The target is the regulator of nucleoside diphosphate kinase from Alphaproteobacteria. The site in question spans parts of its strands, helices and loops, and mixes hydrophobic side chains with charged ones. The binder is a nanobody (VHH) of 118 residues.

Target sequence: MSSKRPAITVTAADHAMLSRIAAGAANTMPELAAELSHELDRARILPEGRTSIDHARVGSEIVYRDESTKRETTITLVWPQDANIEKNRISVMTPIGVALIGMAAERSIDWTTRSGDVKRLTVLEVREPAEEEAAS

Starting nanobody: EVQLVESGGRLVRTGGSLRLSCAASGSISEIFEVGWFRQAPGKEREVVALIVIEPGPAWHADFVKGRFTISRDNAKNTVYLQMNSLKPEDTAVYYCAALSYDGADSYWGQGTQVTVSS

Structure prediction before any mutation:
């Protein structure tokens, strides 16, 4: 289902890696892979060597709110091999990960759960990884 | 609300095999992914294997690759960890945990003890 979600913003490196992950998941998680591929096809790609601290990327800590429940949740997006539920490290190749990647703070997205319900999620904060944050 | 119960942990010899079970009940339609974790005495808990519930790719940590296999039986709402070629280093409490579709909730079992003797 097409939505009026604004195009996501990703680095060129992340676009390439995310495209590989989506292609690799096409047989095992076809709906999620198709969703990620669709967003990547319409993504705004930052030039090589550029990043944006305002957009969620792999490594970002993200605070988001489920608008139906008003519950706020904090996760760190990671590559699939680095997932750890105990530490709130959630793979980009999950329904929530695909919904959040490339999103800017203070933006919302609608997405459809497996049961067919539509959720509205609002990104409240995006923090860059501490190891990649530039020293002043 | 989701409840997870592990079972199957016991004492086995080095080189032996064991299958752990993680039975899920409650609001199980919320579950996107289930994982096995382990914690040896004095060590941090670590991820052993993960499986996505329908459709279900699996991932295994390098230190168990080729020896352990995560699987599921959807009819029984149960996730398994088949453990082969066990070593004393595999001695730990094994936990299962589940992640919800929206990433907001995780659910944990109480753990099952696996002991591998020489």
């Amino acid at each position: 289902m097409s939505s009026k979600r604004p195009a996501i913003t990703v680095t060129a490196a992340d676009h390439a890696m995310l495209s590989r992950i989506a292609a690799g998941a096409a047989n095992t998680m076809p709906e999620l892979a198709a969703e990620l591929s669709h967003e990547l096809d319409r993504a705004r790609i930052l030039p090589e060597g550029r990043t944006s601290i305002d957009h969620a990327r792999v490594g970002s800590e993200i605070v988001y709110r489920d608008e139906s429940t008003k519950r706020e949740t904090t996760i760190t997006l990671v590559w699939p091999q680095d997932a750890n539920i105990e530490k709130n490290r959630i793979s980009v190749m999950t329904p929530i990960g695909v919904a959040l990647i490339g999103m800017a703070a203070e933006r919302s997205i609608d997405w459809t759960t497996r049961s067919g319900d539509v959720k509205r999620l609002t990104v409240l904060e995006v923090r860059e990884p501490a190891e990649e944050e530039a020293a002043s | 609300e989701v409840q997870l119960v592990e079972s199957g942990g016991r004492l086995v010899r080095t080189g032996g095999s064991l299958r752990l079970s993680c039975a899920a009940s409650g609001s199980i339609s919320e579950i996107f992914e289930v994982g096995w974790f382990r914690q040896a005495p004095g060590k941090e808990r670590e991820v052993v294997a993960l499986i996505v519930i329908e459709p279900g790719p699996a991932w295994h940590a390098d230190f168990v690759k080729g020896r352990f296999t995560i699987s599921r039986d959807n009819a029984k709402n149960t996730v398994y960890l088949q453990m082969n070629s066990l070593k004393p280093e595999d001695t730990a409490v094994y936990y299962c945990a589940a992640l919800s579709y929206d990433g907001a909730d995780s659910y944990w079992g109480q753990g099952t003890q696996v002991t591998v003797s020489s």

None of these binders has been made or assayed, so every structure and outcome is computed. Residues are numbered sequentially along each chain, without an antibody numbering scheme.

In the starting model, the binder's CDR1 loop rests on the target's Thr94 and Pro95, CDR2 covers Thr28 and Met29, and CDR3 reaches Tyr64, Arg71, Ile90 and Lys119, among others. The framework meets the target loop from Asn84 to Lys87. Each mutant is built on the running best and compared with it, beginning with the starting nanobody.

Consider F32I, which replaces the CDR1 phenylalanine lying against the target's Thr94 and Pro95. It is predicted to worsen binding greatly, and the mutant cannot be placed on the target with confidence. Aromatic rings often stack well on proline, and a branched isoleucine probably cannot supply the same flat face.

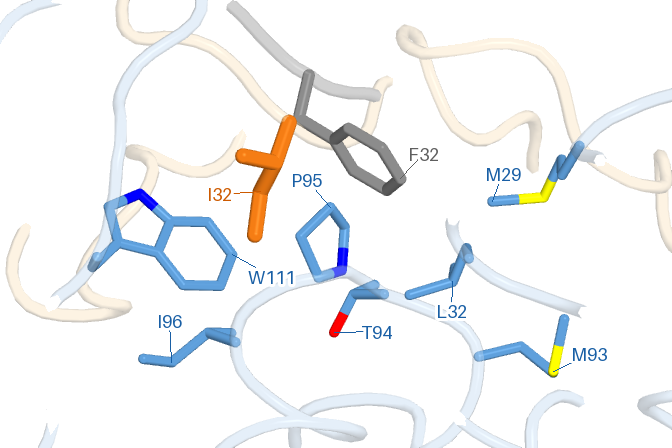
The F32I mutation, with the old side chain in gray, the new one in orange, and target residues including Thr94, Pro95 and Ile96 in blue. These views use one predicted model apiece and draw its polar contacts as dashes; a bond that most other predictions lack is treated as absent in the text.

P57R changes a CDR2 proline that sits against the target's Thr28 and Met29. Its predicted effect on binding is strongly detrimental. With no reliable pose to inspect, we can only infer that a long, charged arginine is a poor substitute for a compact ring that also restrains the loop.

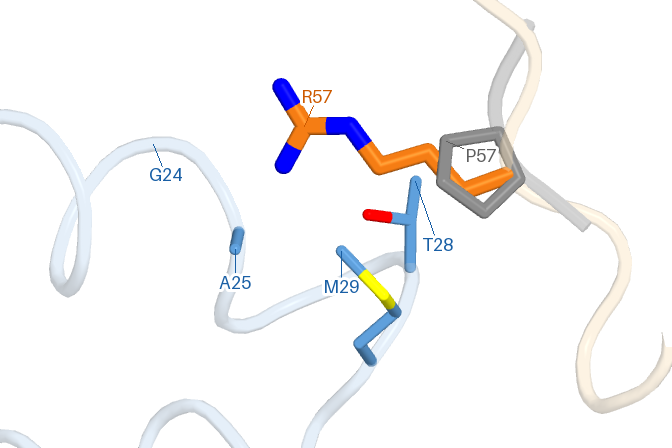
P57R beside the target's Gly24, Ala25, Thr28 and Met29.

Nearby in CDR2, P55I replaces a proline that touches the target's Met29. With this mutation, the binder is expected to bind far less avidly. The model settles on no convincing complex, perhaps because a bulky side chain that branches next to the backbone fits this part of the loop badly.

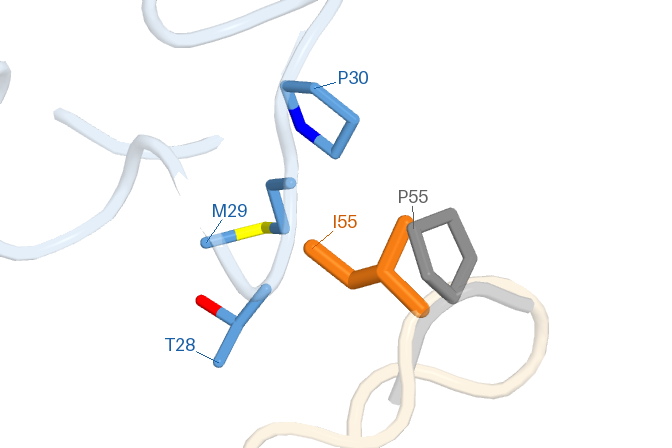
P55I laid onto the earlier design's pose, with the target's Thr28, Met29 and Pro30.

P57S puts a small polar residue in place of the proline that contacts the target's Thr28 and Met29. This variant is predicted to bind much less strongly, and its pose is uncertain. Serine is unlikely to crowd anything, which suggests that losing the proline is costly in itself.

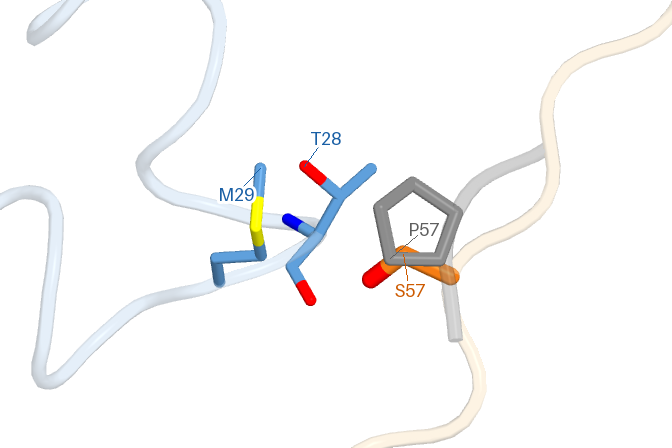
P57S with the target's Thr28 and Met29.

Y101V removes a CDR3 tyrosine that lies against the target's Pro95 and Arg114 and hydrogen-bonds to that arginine. Our model estimates that the mutation diminishes binding, and it offers no dependable pose. Valine has neither the ring's reach nor its hydroxyl, so it probably cannot span the same residues.

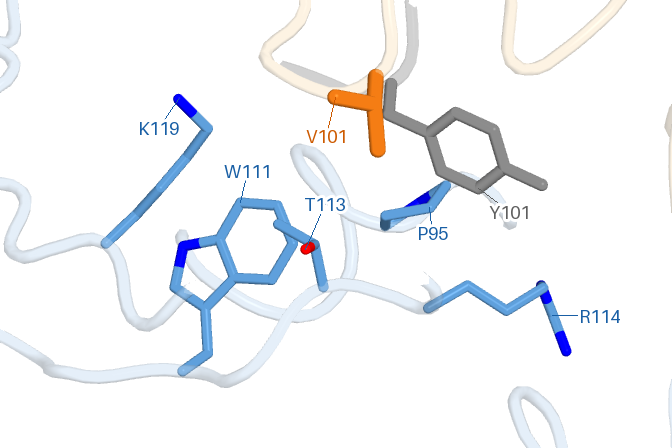
Y101V among target residues including Pro95, Trp111 and Arg114.

E33T alters a CDR1 glutamate that has no consistent contact with the target. As computed, this binder binds far more weakly than the running best and has no well-defined placement. The contacts do not explain the loss, though Glu33 may help shape the loop that presents its neighbor Phe32.

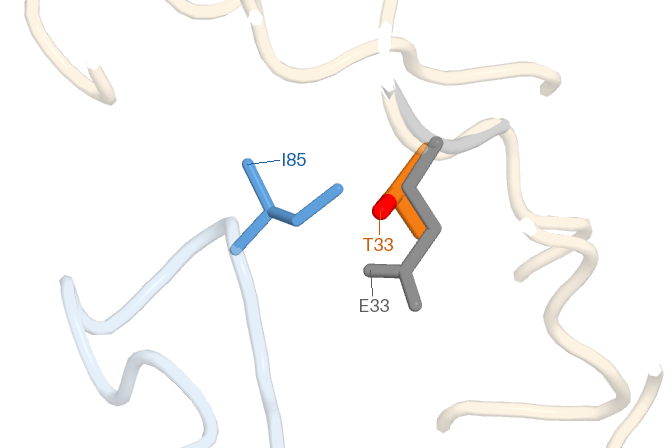
E33T laid onto the earlier design's pose, with the target's Ile85.

Consider G103S, at a CDR3 glycine that only grazes the target's Tyr64, Thr73, Ile75 and Ile96. It is predicted to leave binding about where it was and is not kept. The serine still brushes Tyr64 and Ile96, while contacts shift elsewhere. The binder's Phe32 gains the target's Leu32, and its Asp102 trades a backbone hydrogen bond to Tyr64 for contact with Thr113 and a bond to the Arg114 backbone. The binder's Glu54 loses its salt bridge to Arg114, and its Leu99 leaves the target's Ile90. These gains and losses may roughly cancel.

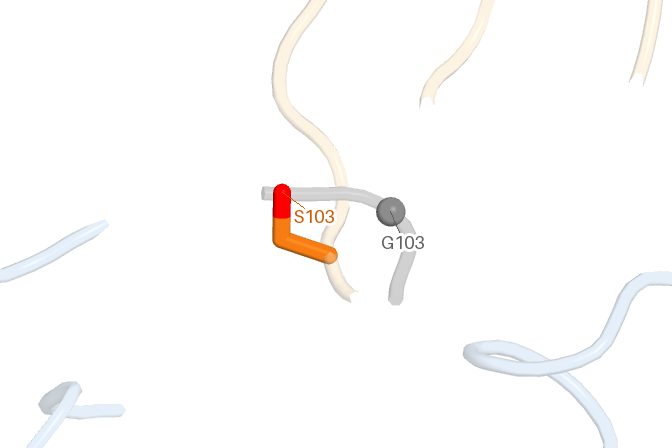
G103S, with the old binder laid onto the new pose and no target residue near enough to draw.

A104P changes a CDR3 alanine that touches the target's Thr73 and hydrogen-bonds through its backbone to Arg71. The computed effect on binding is detrimental, and no trustworthy pose emerges. Proline restricts backbone angles and lacks an amide hydrogen, either of which could upset a residue that binds through its main chain.

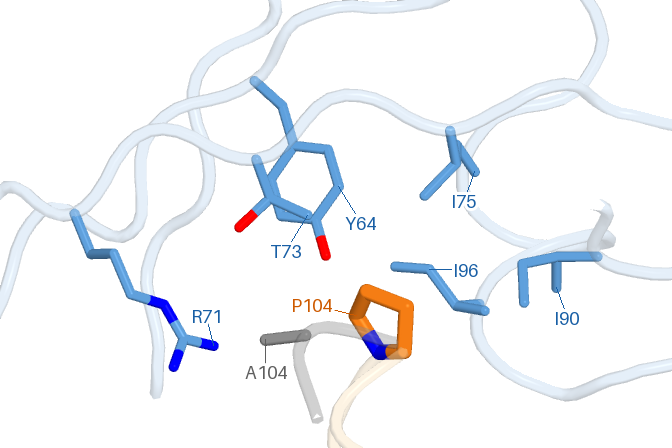
A104P with target residues including Tyr64, Arg71 and Thr73.

L50Y replaces a CDR2 leucine that only just reaches the target's Ala83. With this mutation, the binder is predicted to bind far more avidly, and the mutant becomes the running best. Tyr50 lies against the target's Ala83 and Ile85 and hydrogen-bonds to the Ile85 backbone. The longer side chain probably fills space that leucine leaves open, while its hydroxyl finds an exposed main-chain partner in the target loop.

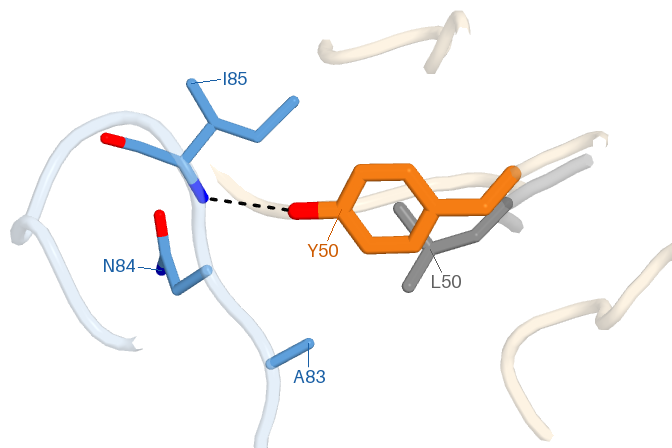
L50Y beside the target's Ala83, Asn84 and Ile85.

With L50Y carried forward, S106A changes a CDR3 serine in glancing contact with the target's Ile85. This variant is expected to bind about as strongly and is set aside. Alanine makes the same faint contact, so the hydroxyl seems to contribute little.

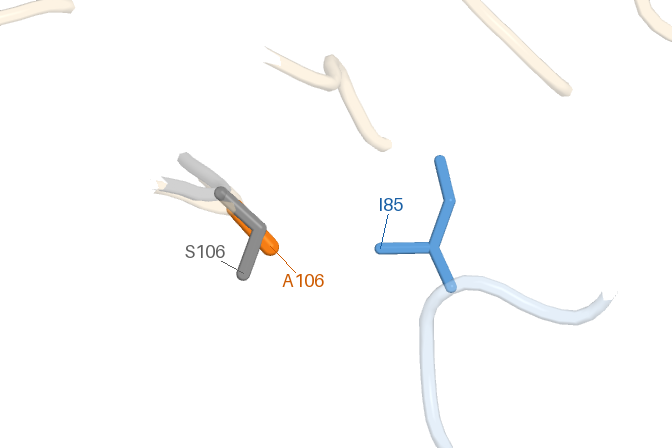
S106A with the target's Ile85.

D102Y replaces a CDR3 aspartate with mixed surroundings. It forms a salt bridge with the target's Lys119, touches Trp111 and makes a backbone hydrogen bond to Tyr64, but it also sits near the like-charged Asp66. Our model estimates that the mutation hardly changes binding, so Asp102 stays. The tyrosine rests on the target's Trp111, Thr113 and Lys119. Elsewhere, the binder's Ser29 gains Arg114, and its Ala104 settles against Tyr64, moving its backbone hydrogen bond there from Arg71. The binder's Leu99 and Tyr101 lose Ile90 and Trp111, respectively. New packing and relief from repulsion plausibly offset the lost salt bridge.

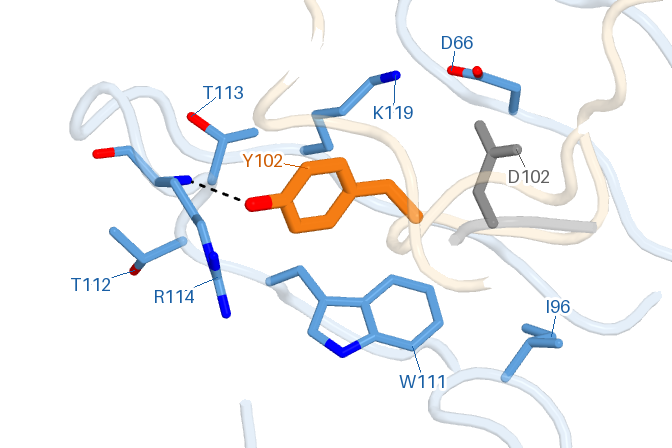
D102Y among target residues including Asp66, Trp111, Thr113 and Lys119.

P55A trims the CDR2 proline that touches the target's Met29. In the prediction, this binder binds about as strongly as the running best, and it is not adopted. Alanine keeps the Met29 contact, and the binder's Ala97 picks up the target's Ile85. The proline ring appears dispensable here, at least with Tyr50 present.

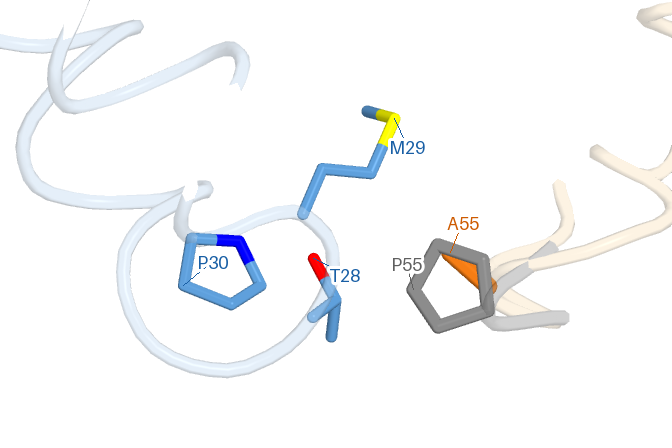
P55A with the target's Thr28, Met29 and Pro30.

Consider P57S again, now removing the proline against the target's Thr28 and Met29 from a binder that carries L50Y. It is predicted to worsen binding, though less severely than in the starting design. This time there is a pose to read: Ser57 touches Thr28 and hydrogen-bonds to its backbone, but no longer lies against Met29. The new bond apparently does not repay the loss of proline's nonpolar packing or rigidity.

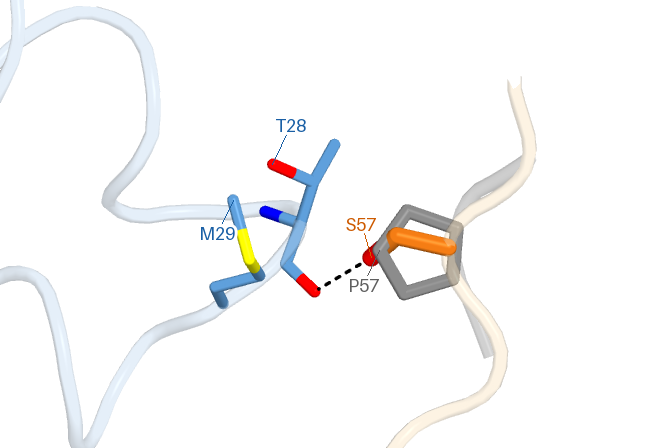
P57S in the L50Y binder, with the target's Thr28 and Met29.

Y50M replaces the tyrosine that contacts the target's Ala83 and Ile85 and bonds to the Ile85 backbone. Its predicted effect is strongly detrimental, so Tyr50 is retained. Methionine still reaches Ile85 but gives up Ala83 and the hydrogen bond, and the binder's Val47 loses the target's Asn84. Since leucine also falls short, hydrophobicity alone seems insufficient, although neither comparison separates the ring's contribution from the hydroxyl's.

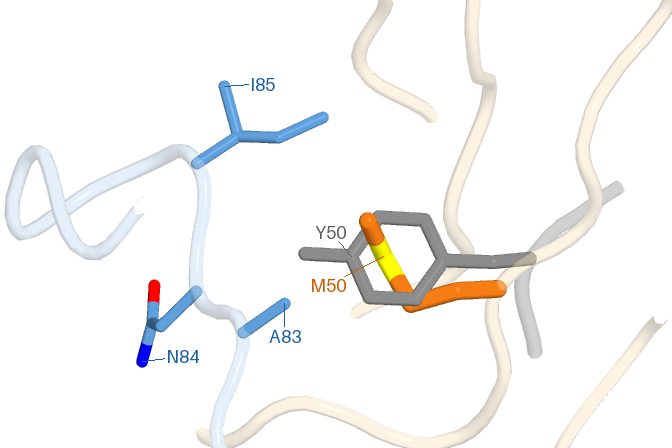
Y50M beside the target's Ala83, Asn84 and Ile85.

P55S puts serine in place of the proline resting on the target's Met29. With this mutation, the binder is expected to bind more avidly, and L50Y+P55S becomes the running best. Ser55 only skims the target's Thr28 and Met29, and the binder's Tyr101 loses its contact with Trp111, so the contacts do not account for the gain. A small polar residue may suit the loop's shape or its exposure to water. That would fit the neutral alanine and the unfavorable isoleucine, though isoleucine was tried only without Tyr50.

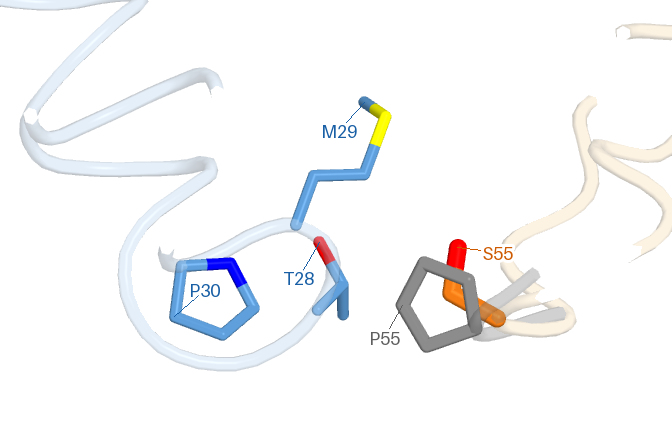
P55S with the target's Thr28, Met29 and Pro30.

On this double mutant, G103V adds a branched side chain where glycine lightly touches the target's Tyr64, Thr73, Ile75 and Ile96. The variant is predicted to bind much less strongly and is dropped. Valine does press against Ile96, but the binder's Pro57 and Leu99 lose the target's Met29 and Ile90, respectively. Its Tyr50 also loses a hydrogen bond that, in the running best, goes to the backbone of the target's Pro80. Since serine was tolerated in the starting design, valine's greater bulk probably pushes the binder out of register.

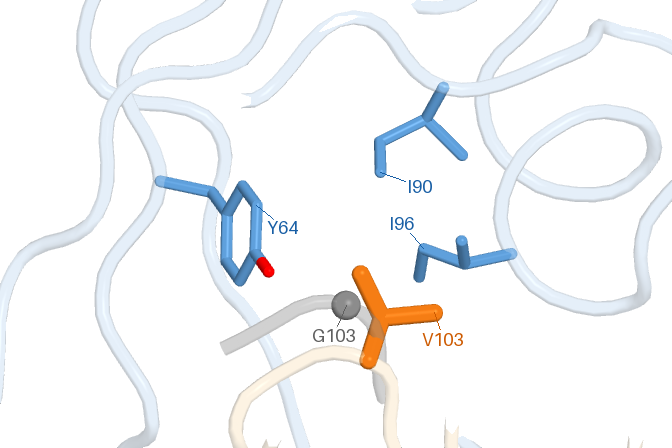
G103V with the target's Tyr64, Ile90 and Ile96.

L99F enlarges a CDR3 leucine nestled against the target's Ile85 and Ile90. As computed, this binder binds far more weakly than the running best, and the model cannot position it reliably. The space by those isoleucines likely suits leucine but cannot take a rigid aromatic ring.

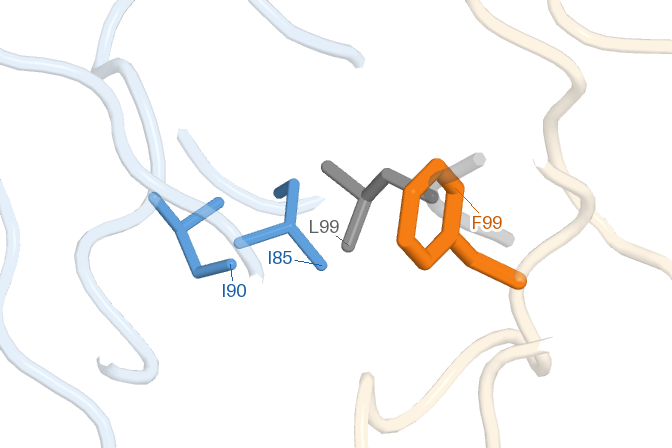
L99F with the target's Ile85 and Ile90.

The best design overall is L50Y+P55S, which is predicted to bind far better than the starting nanobody and has a confidently modelled interface.

Final sequence: EVQLVESGGRLVRTGGSLRLSCAASGSISEIFEVGWFRQAPGKEREVVAYIVIESGPAWHADFVKGRFTISRDNAKNTVYLQMNSLKPEDTAVYYCAALSYDGADSYWGQGTQVTVSS

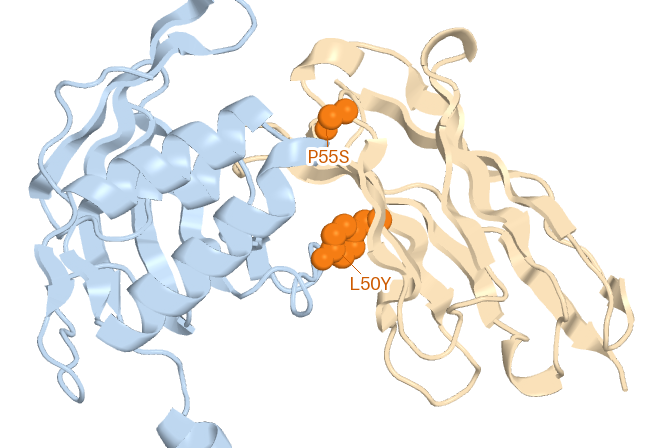
The whole final complex, with the target in pale blue, the binder in pale orange and the side chains changed by L50Y+P55S as orange spheres.

For this target, the predictions favor a binder with tyrosine at position 50, where it can lie against the target's Ala83 and hydrogen-bond to that loop's backbone, at Pro80 in the final model. They favor keeping the aromatic Phe32 and Tyr101 around the target's Pro95, and Leu99 against its Ile85 and Ile90. Near the target's Thr28 and Met29, they prefer proline at binder position 57 and a small, polar serine at 55.

The final model also pairs the binder's Glu44, Arg45, Glu54, Asp102 and Asp105 with the target's Lys87, Glu86, Arg114, Lys119 and Arg71, respectively, while framework residues Phe37, Val47 and Trp108 cover the target's Asn84 to Glu86. Of these binder positions only 102 was varied, and it accepts tyrosine, so the importance of the others is untested. Position 106 likewise tolerates alanine.

The predictions disfavor bulky, branched side chains at binder positions 55 and 103, an aromatic ring at 99, proline at 104, and threonine in place of Glu33, even though that glutamate makes no steady contact. Above all, they favor an aromatic side chain with a polar tip at position 50, and small residues where CDR3 already runs close to the target.